The target is flagellar assembly protein H from Eubacteriales, possibly a single domain of it: MVLEGFDQEAYEKAMKKEGYEDGYQDGKKEEQERGICGLIHSLKEFDIPKGQILQKLQDTYELTEEEARGCIEKYW

The starting design was a 69-residue minibinder: STPRERREVIKDLLRPEAAPLIRKLVRLVSQLKAARRNGESDAVVQSLEQQPRDTIAAIFNVQDQIAGA

Computed backbone of the complex, before any changes:
Amino acid sequence: MVLEGFDQEAYEKAMKKEGYEDGYQDGKKEEQERGICGLIHSLKEFDIPKGQILQKLQDTYELTEEEARGCIEKYW
Amino acid sequence: STPRERREVIKDLLRPEAAPLIRKLVRLVSQLKAARRNGESDAVVQSLEQQPRDTIAAIFNVQDQIAGA
């Protein structure tokens, strides 16, 4: 029916880049950002050294060292 | 499987446990800050200070299990 005129790969790429995937990833990023912020503030309140916080962010959220440092800078 | 691959599988299995602990930690710290603002007794504040410490230890213990694999 629509098989010959339909490019499945192009459709899937468009869906991922156009907004459906972006909307899902935006919600997930917002949830993760709240968790990161809360973790940083709570550990800071209890005088956990930045180095330990840095390591915990990397392990918990699969962040690179640079990304985890950015989060600390942003939310400290 | 390689040791690195085993660590990645274990991290995937343990990360869901960290999320509830982090939410608990944030809630407990909020309760502690409220108690400090309200002028609660030293005994109440000290008890509320211990609960976040225990939760932090649990959070680090989850990560230690990952590192120890």

The site was mostly helical, with a hydrophobic patch of target residues L39, L43 and F46 beside the small G38 and S42. Both binder helices covered this region, through residues including I22, L25, V29, I56 and F60. Around it, binder R15 and R36 formed salt bridges with target E62 and E45, and binder Q63 hydrogen-bonded to target T60. All structures and outcomes here are computed predictions, plausible but untested by experiment.

## Candidate 1

K33R/I59D/Q63Y was strongly disfavored by the calculation. No reliable binding geometry emerged. Originally, binder K33 had touched target E45, binder I59 target K56, and binder Q63 target K56, D59 and T60. Tyrosine may have disrupted the hydrogen bond to T60, but its effect was not isolated.

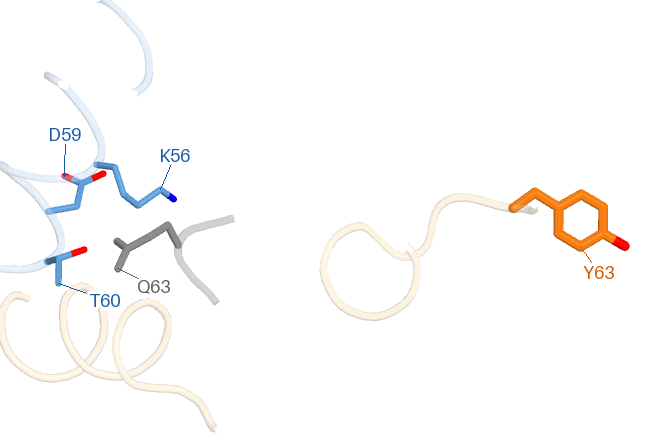
Q63Y overlaid on the earlier pose, with the old side chain gray, the new one orange and target K56, D59 and T60 blue. Dashes in these pictures mark polar contacts in a single prediction; only those that persist from model to model count as bonds in the text.

## Candidate 2

P52R produced a large predicted loss. The proline, in binder helix 2, had rested against target F46, and the mutant could not be placed with confidence. A long, charged side chain probably fitted poorly beside that aromatic ring.

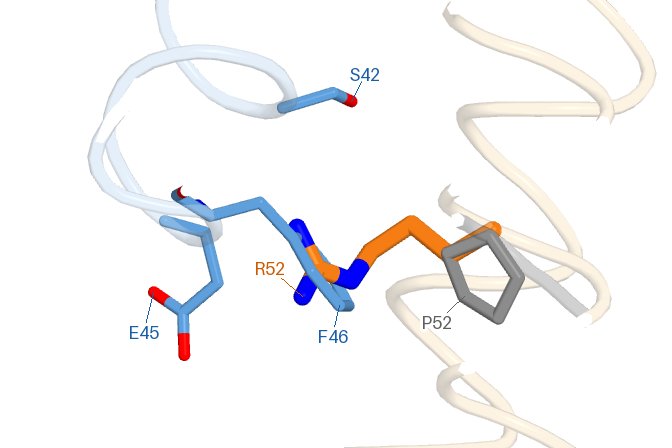
P52R overlaid on the earlier pose, near target S42, E45 and F46.

## Candidate 3

R53Q/I59N was predicted to destabilize the complex greatly. The original helix 2 residues had contacted target F46 and K56, respectively. Both replacements offered less nonpolar surface, but without a dependable model of the complex the cause stayed uncertain.

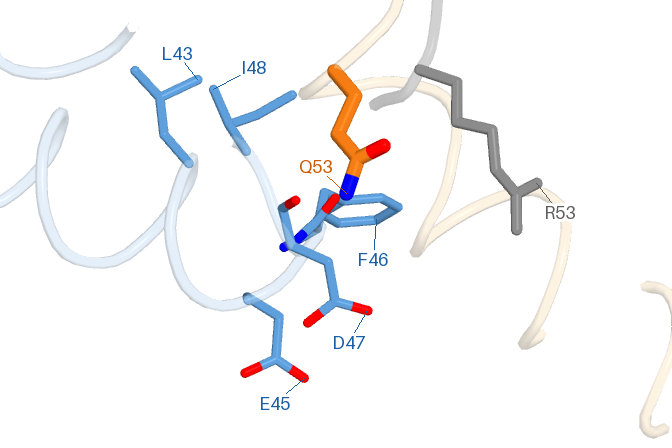
R53Q overlaid on the earlier pose, near target L43, F46 and I48.

## Candidate 4

For R15H/L25H/P52V, the predicted effect was strongly negative. The binder's placement was unresolved. Binder R15 had engaged target E62 and the backbone of D59, while binder L25 and P52 had met target S42 and F46. Histidine, shorter and mostly neutral, would hardly preserve arginine's salt bridge, though any of the mutations could have contributed.

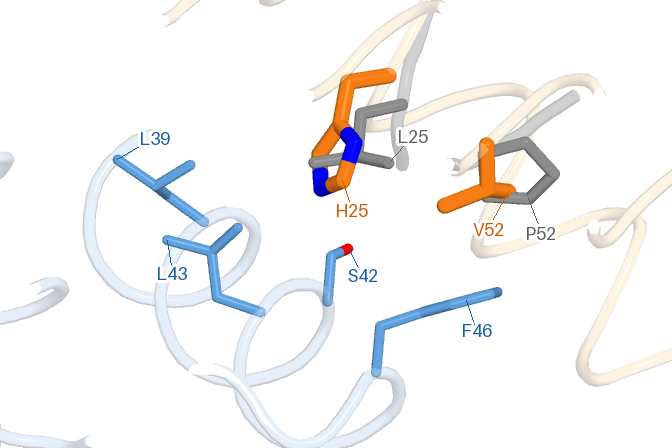
L25H/P52V overlaid on the earlier pose, with target L39, S42, L43 and F46.

## Candidate 5

L13R/Q51R brought a predicted gain and became the incumbent. Neither position, one on each helix, touched the target consistently before or after. Elsewhere, binder D64 gained a salt bridge with target K56, and binder I22 and F60 reached target G35 and I48. Binder I59 left target K56, and binder F60 left target Q52. Added positive charge may have suited the acidic target, but no direct contact by the arginines explained the result.

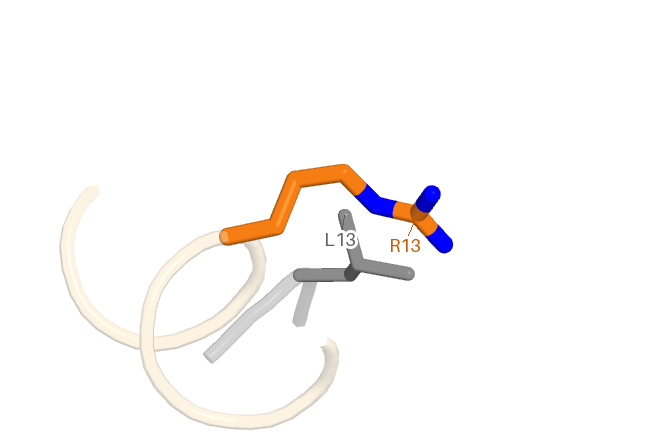
L13R, with no target residue close enough to draw.

## Candidate 6

The calculation strongly disfavored I22M/Q63N. In helix 1, methionine kept contact with target L39 but lost G35. In helix 2, the shorter asparagine hydrogen-bonded to target K56 instead of T60. Binder F60 also lost target L43, and a salt bridge from binder R23 to target E31 disappeared. Isoleucine's shape, glutamine's reach or both may have mattered.

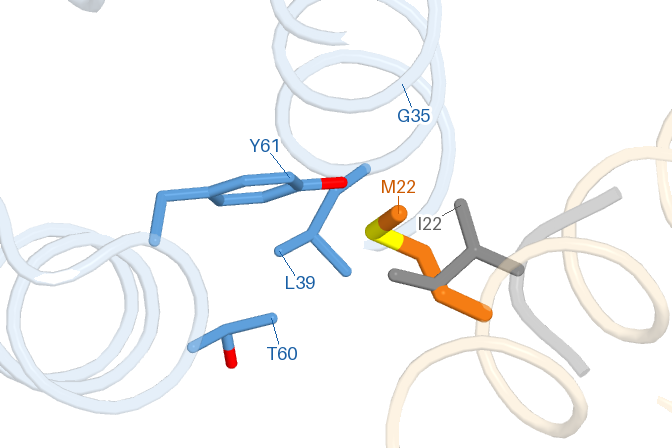
I22M beside target G35, L39, T60 and Y61.

## Candidate 7

L25F gave a large predicted loss. Leucine in helix 1 had lain against target S42, whereas phenylalanine also reached L39, L43 and F46. However, binder I22, R23 and K33 lost their respective contacts with target G35, E31 and E45. The ring may have displaced the helix, gaining local packing at the expense of the overall fit.

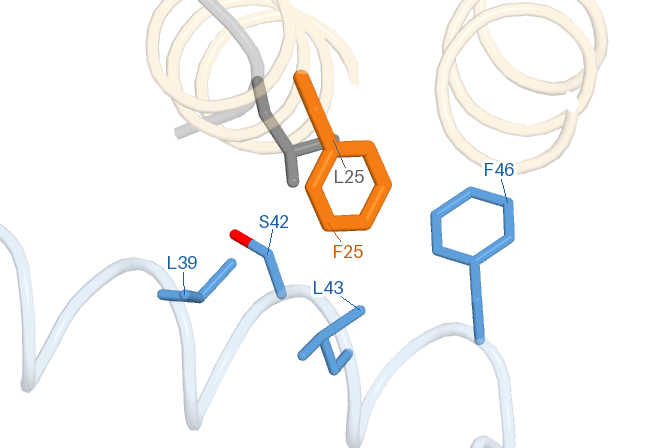
L25F among target L39, S42, L43 and F46.

## Candidate 8

V26T was predicted to stabilize the complex and was carried forward. Both side chains sat in helix 1 against target G38, where the absence of a side chain lets a partner approach the backbone. Threonine kept roughly valine's size while adding a hydroxyl, which may have suited that partly polar surface. The unchanged contacts did not settle the reason.

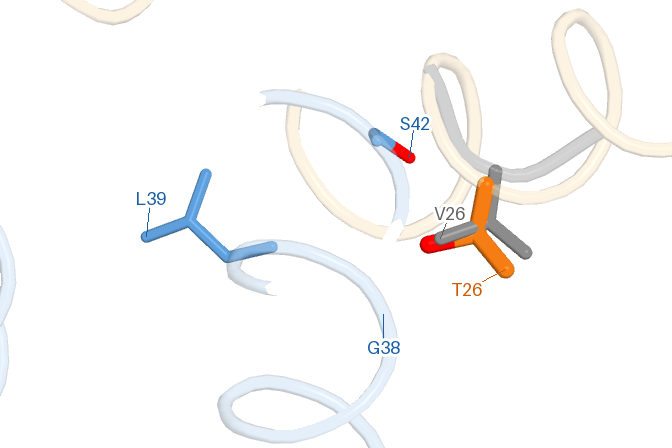
V26T facing target G38, L39 and S42.

## Candidate 9

The predicted effect of P20G/P52S was positive, making it the incumbent. Binder position 20 had no consistent target contact, and binder S52 touched target F46 as proline had. Removing prolines may have eased both helices, while serine stayed small, unlike the arginine tried earlier. Neither mutation could be credited alone.

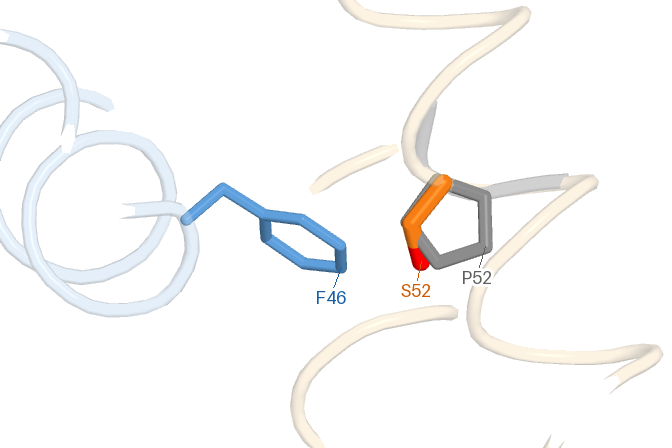
P52S next to target F46.

## Candidate 10

T26L/R53F/Q63E was heavily disfavored by the calculation. Binder L26 and F53 still touched target G38 and F46. Binder E63 kept the hydrogen bond to target T60 but placed a negative charge near target D59, a plausible source of repulsion. Binder I22 also lost target G35, and binder K33 lost its salt bridge with target E45, perhaps because the larger leucine shifted helix 1.

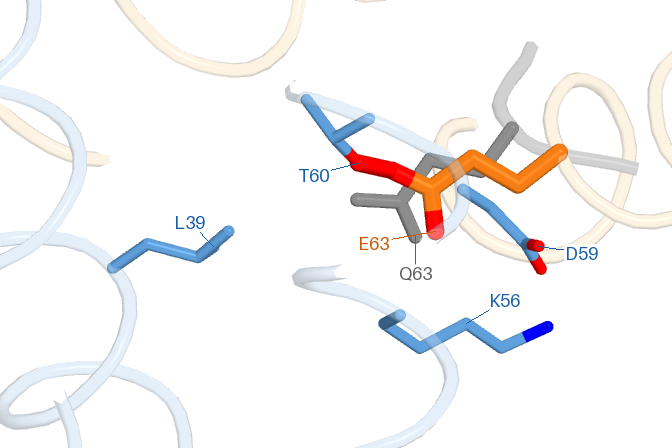
Q63E with target L39, K56, D59 and T60.

## Candidate 11

V9A/P16G/I59T was favored by the calculation, and all three mutations were kept. None of these positions made steady target contact in either design. Binder R15, next to the replaced proline, gained a hydrogen bond to the backbone of target T60. Greater local flexibility might have allowed this, although the mutations were not tested separately.

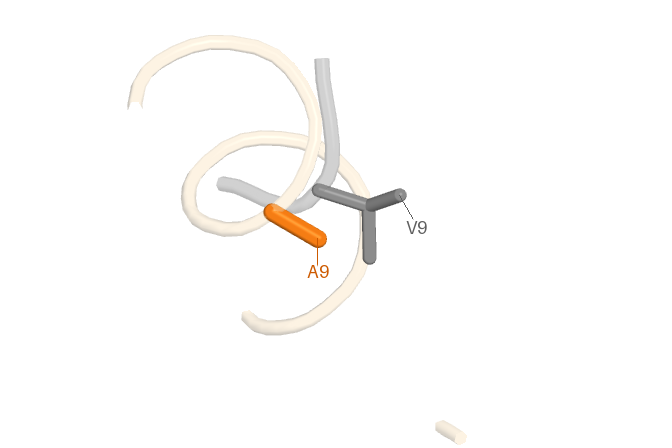
V9A, with no target residue near enough to show.

## Candidate 12

I56T left predicted stability about unchanged, and the incumbent stayed. Isoleucine in helix 2 had packed against target L43 and F46, while threonine only grazed L43. Binder V29 and L32 also lost target F46. The contacts did not explain why this thinner packing was tolerated.

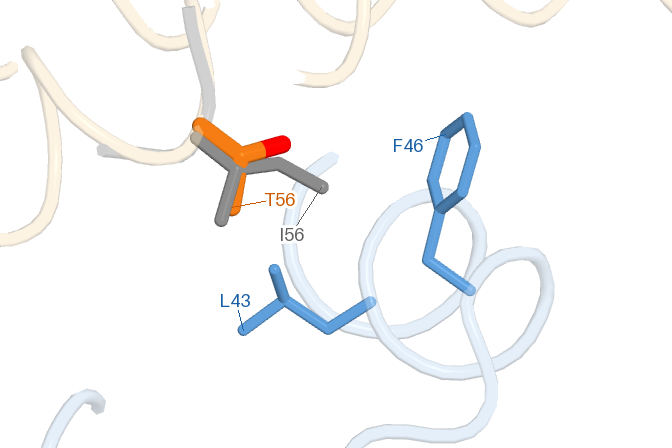
I56T beside target L43 and F46.

## Candidate 13

T26L/F60L/A67K led to a large predicted loss. Binder F60 had spanned target L43, I48, Q52 and K56, but leucine reached only K56. Binder position 67 moved its contact from target D59 to Q55, and binder L26 stayed on target G38. Losing the ring's broad coverage was a plausible cause, though T26L had also appeared in an earlier disfavored candidate.

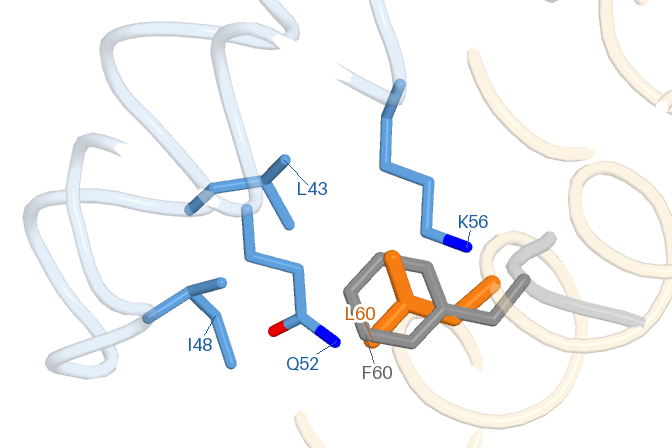
F60L with target L43, I48, Q52 and K56.

## Candidate 14

T26V/I66V was predicted to destabilize the complex. Binder V26 still met target G38. Binder I66 had brushed target D59 and T60, while valine there brushed only D59. The outcome agreed with the earlier preference for threonine at binder position 26, but I66V may have shared the cost.

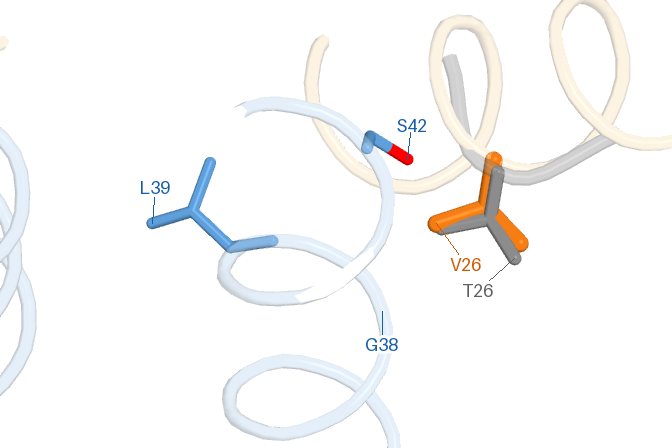
T26V facing target G38, L39 and S42.

## Candidate 15

L25K/E49H had a strongly negative predicted effect. No trustworthy arrangement of the complex was found. Binder L25 had packed against target S42, whereas binder E49 had only skimmed target F46. Placing lysine's charge beside the hydrophobic patch seemed the likelier problem.

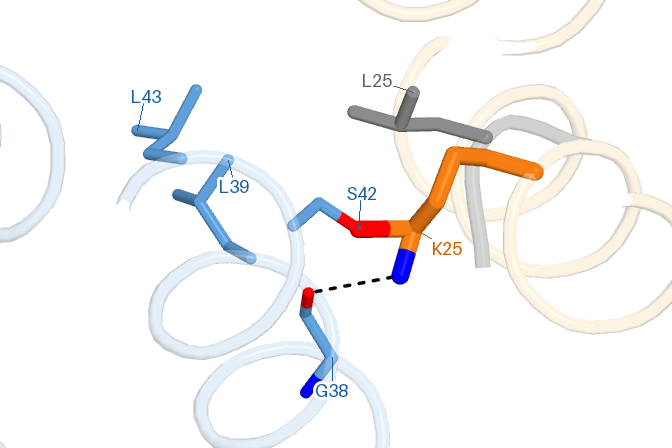
L25K overlaid on the earlier pose, with target G38, L39, S42 and L43.

## Candidate 16

L25H/I56V was strongly disfavored by the calculation. The original residues had covered target S42, L43 and F46, and the mutant could not be positioned reliably. Because binder position 56 had tolerated threonine, which is similar in size to valine, suspicion fell mainly on the polar histidine ring.

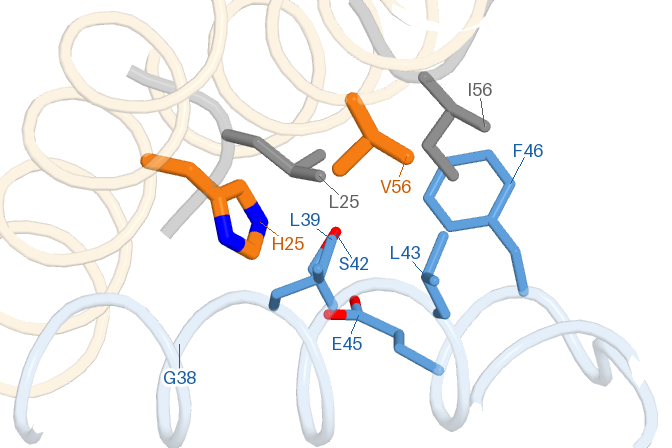
L25H/I56V overlaid on the earlier pose, near target L39, S42, L43 and F46.

## What the predictions favored

The best design came from candidate 11 and carried V9A/L13R/P16G/P20G/V26T/Q51R/P52S/I59T: STPRERREAIKDRLRGEAAGLIRKLTRLVSQLKAARRNGESDAVVQSLEQRSRDTIAATFNVQDQIAGA

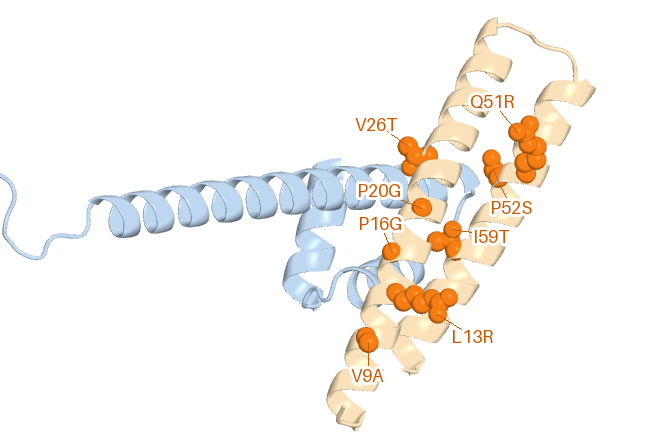
The final complex, with the target pale blue, the binder pale orange and side chains differing from the start as orange spheres.

This design showed a large predicted gain over the start, with a confidently modelled interface. Only T26 and S52 among its mutations steadily touched the target. The favored combinations also removed prolines from the helices and added arginines outside the contact surface.

On binder helix 1, the predictions favored a close fit with moderate side chains: I22 against target G35 and L39, leucine at 25 against target S42, and threonine at 26 against target G38. On helix 2, they favored a small residue at 52, the broad aromatic F60, and a neutral glutamine at 63 reaching target T60. Binder V29, L32, R53 and I56 helped surround target F46, although position 56 tolerated threonine. Binder R15, R23 and D64 formed salt bridges with target E62, E31 and K56, and binder K33 and R36 with target E45.

The clearest mutations to avoid, each disfavored alone, were L25F and P52R. Evidence from combinations also argued against histidine or lysine at binder position 25, leucine at 26 or 60, and replacing Q63, including with an acid near target D59.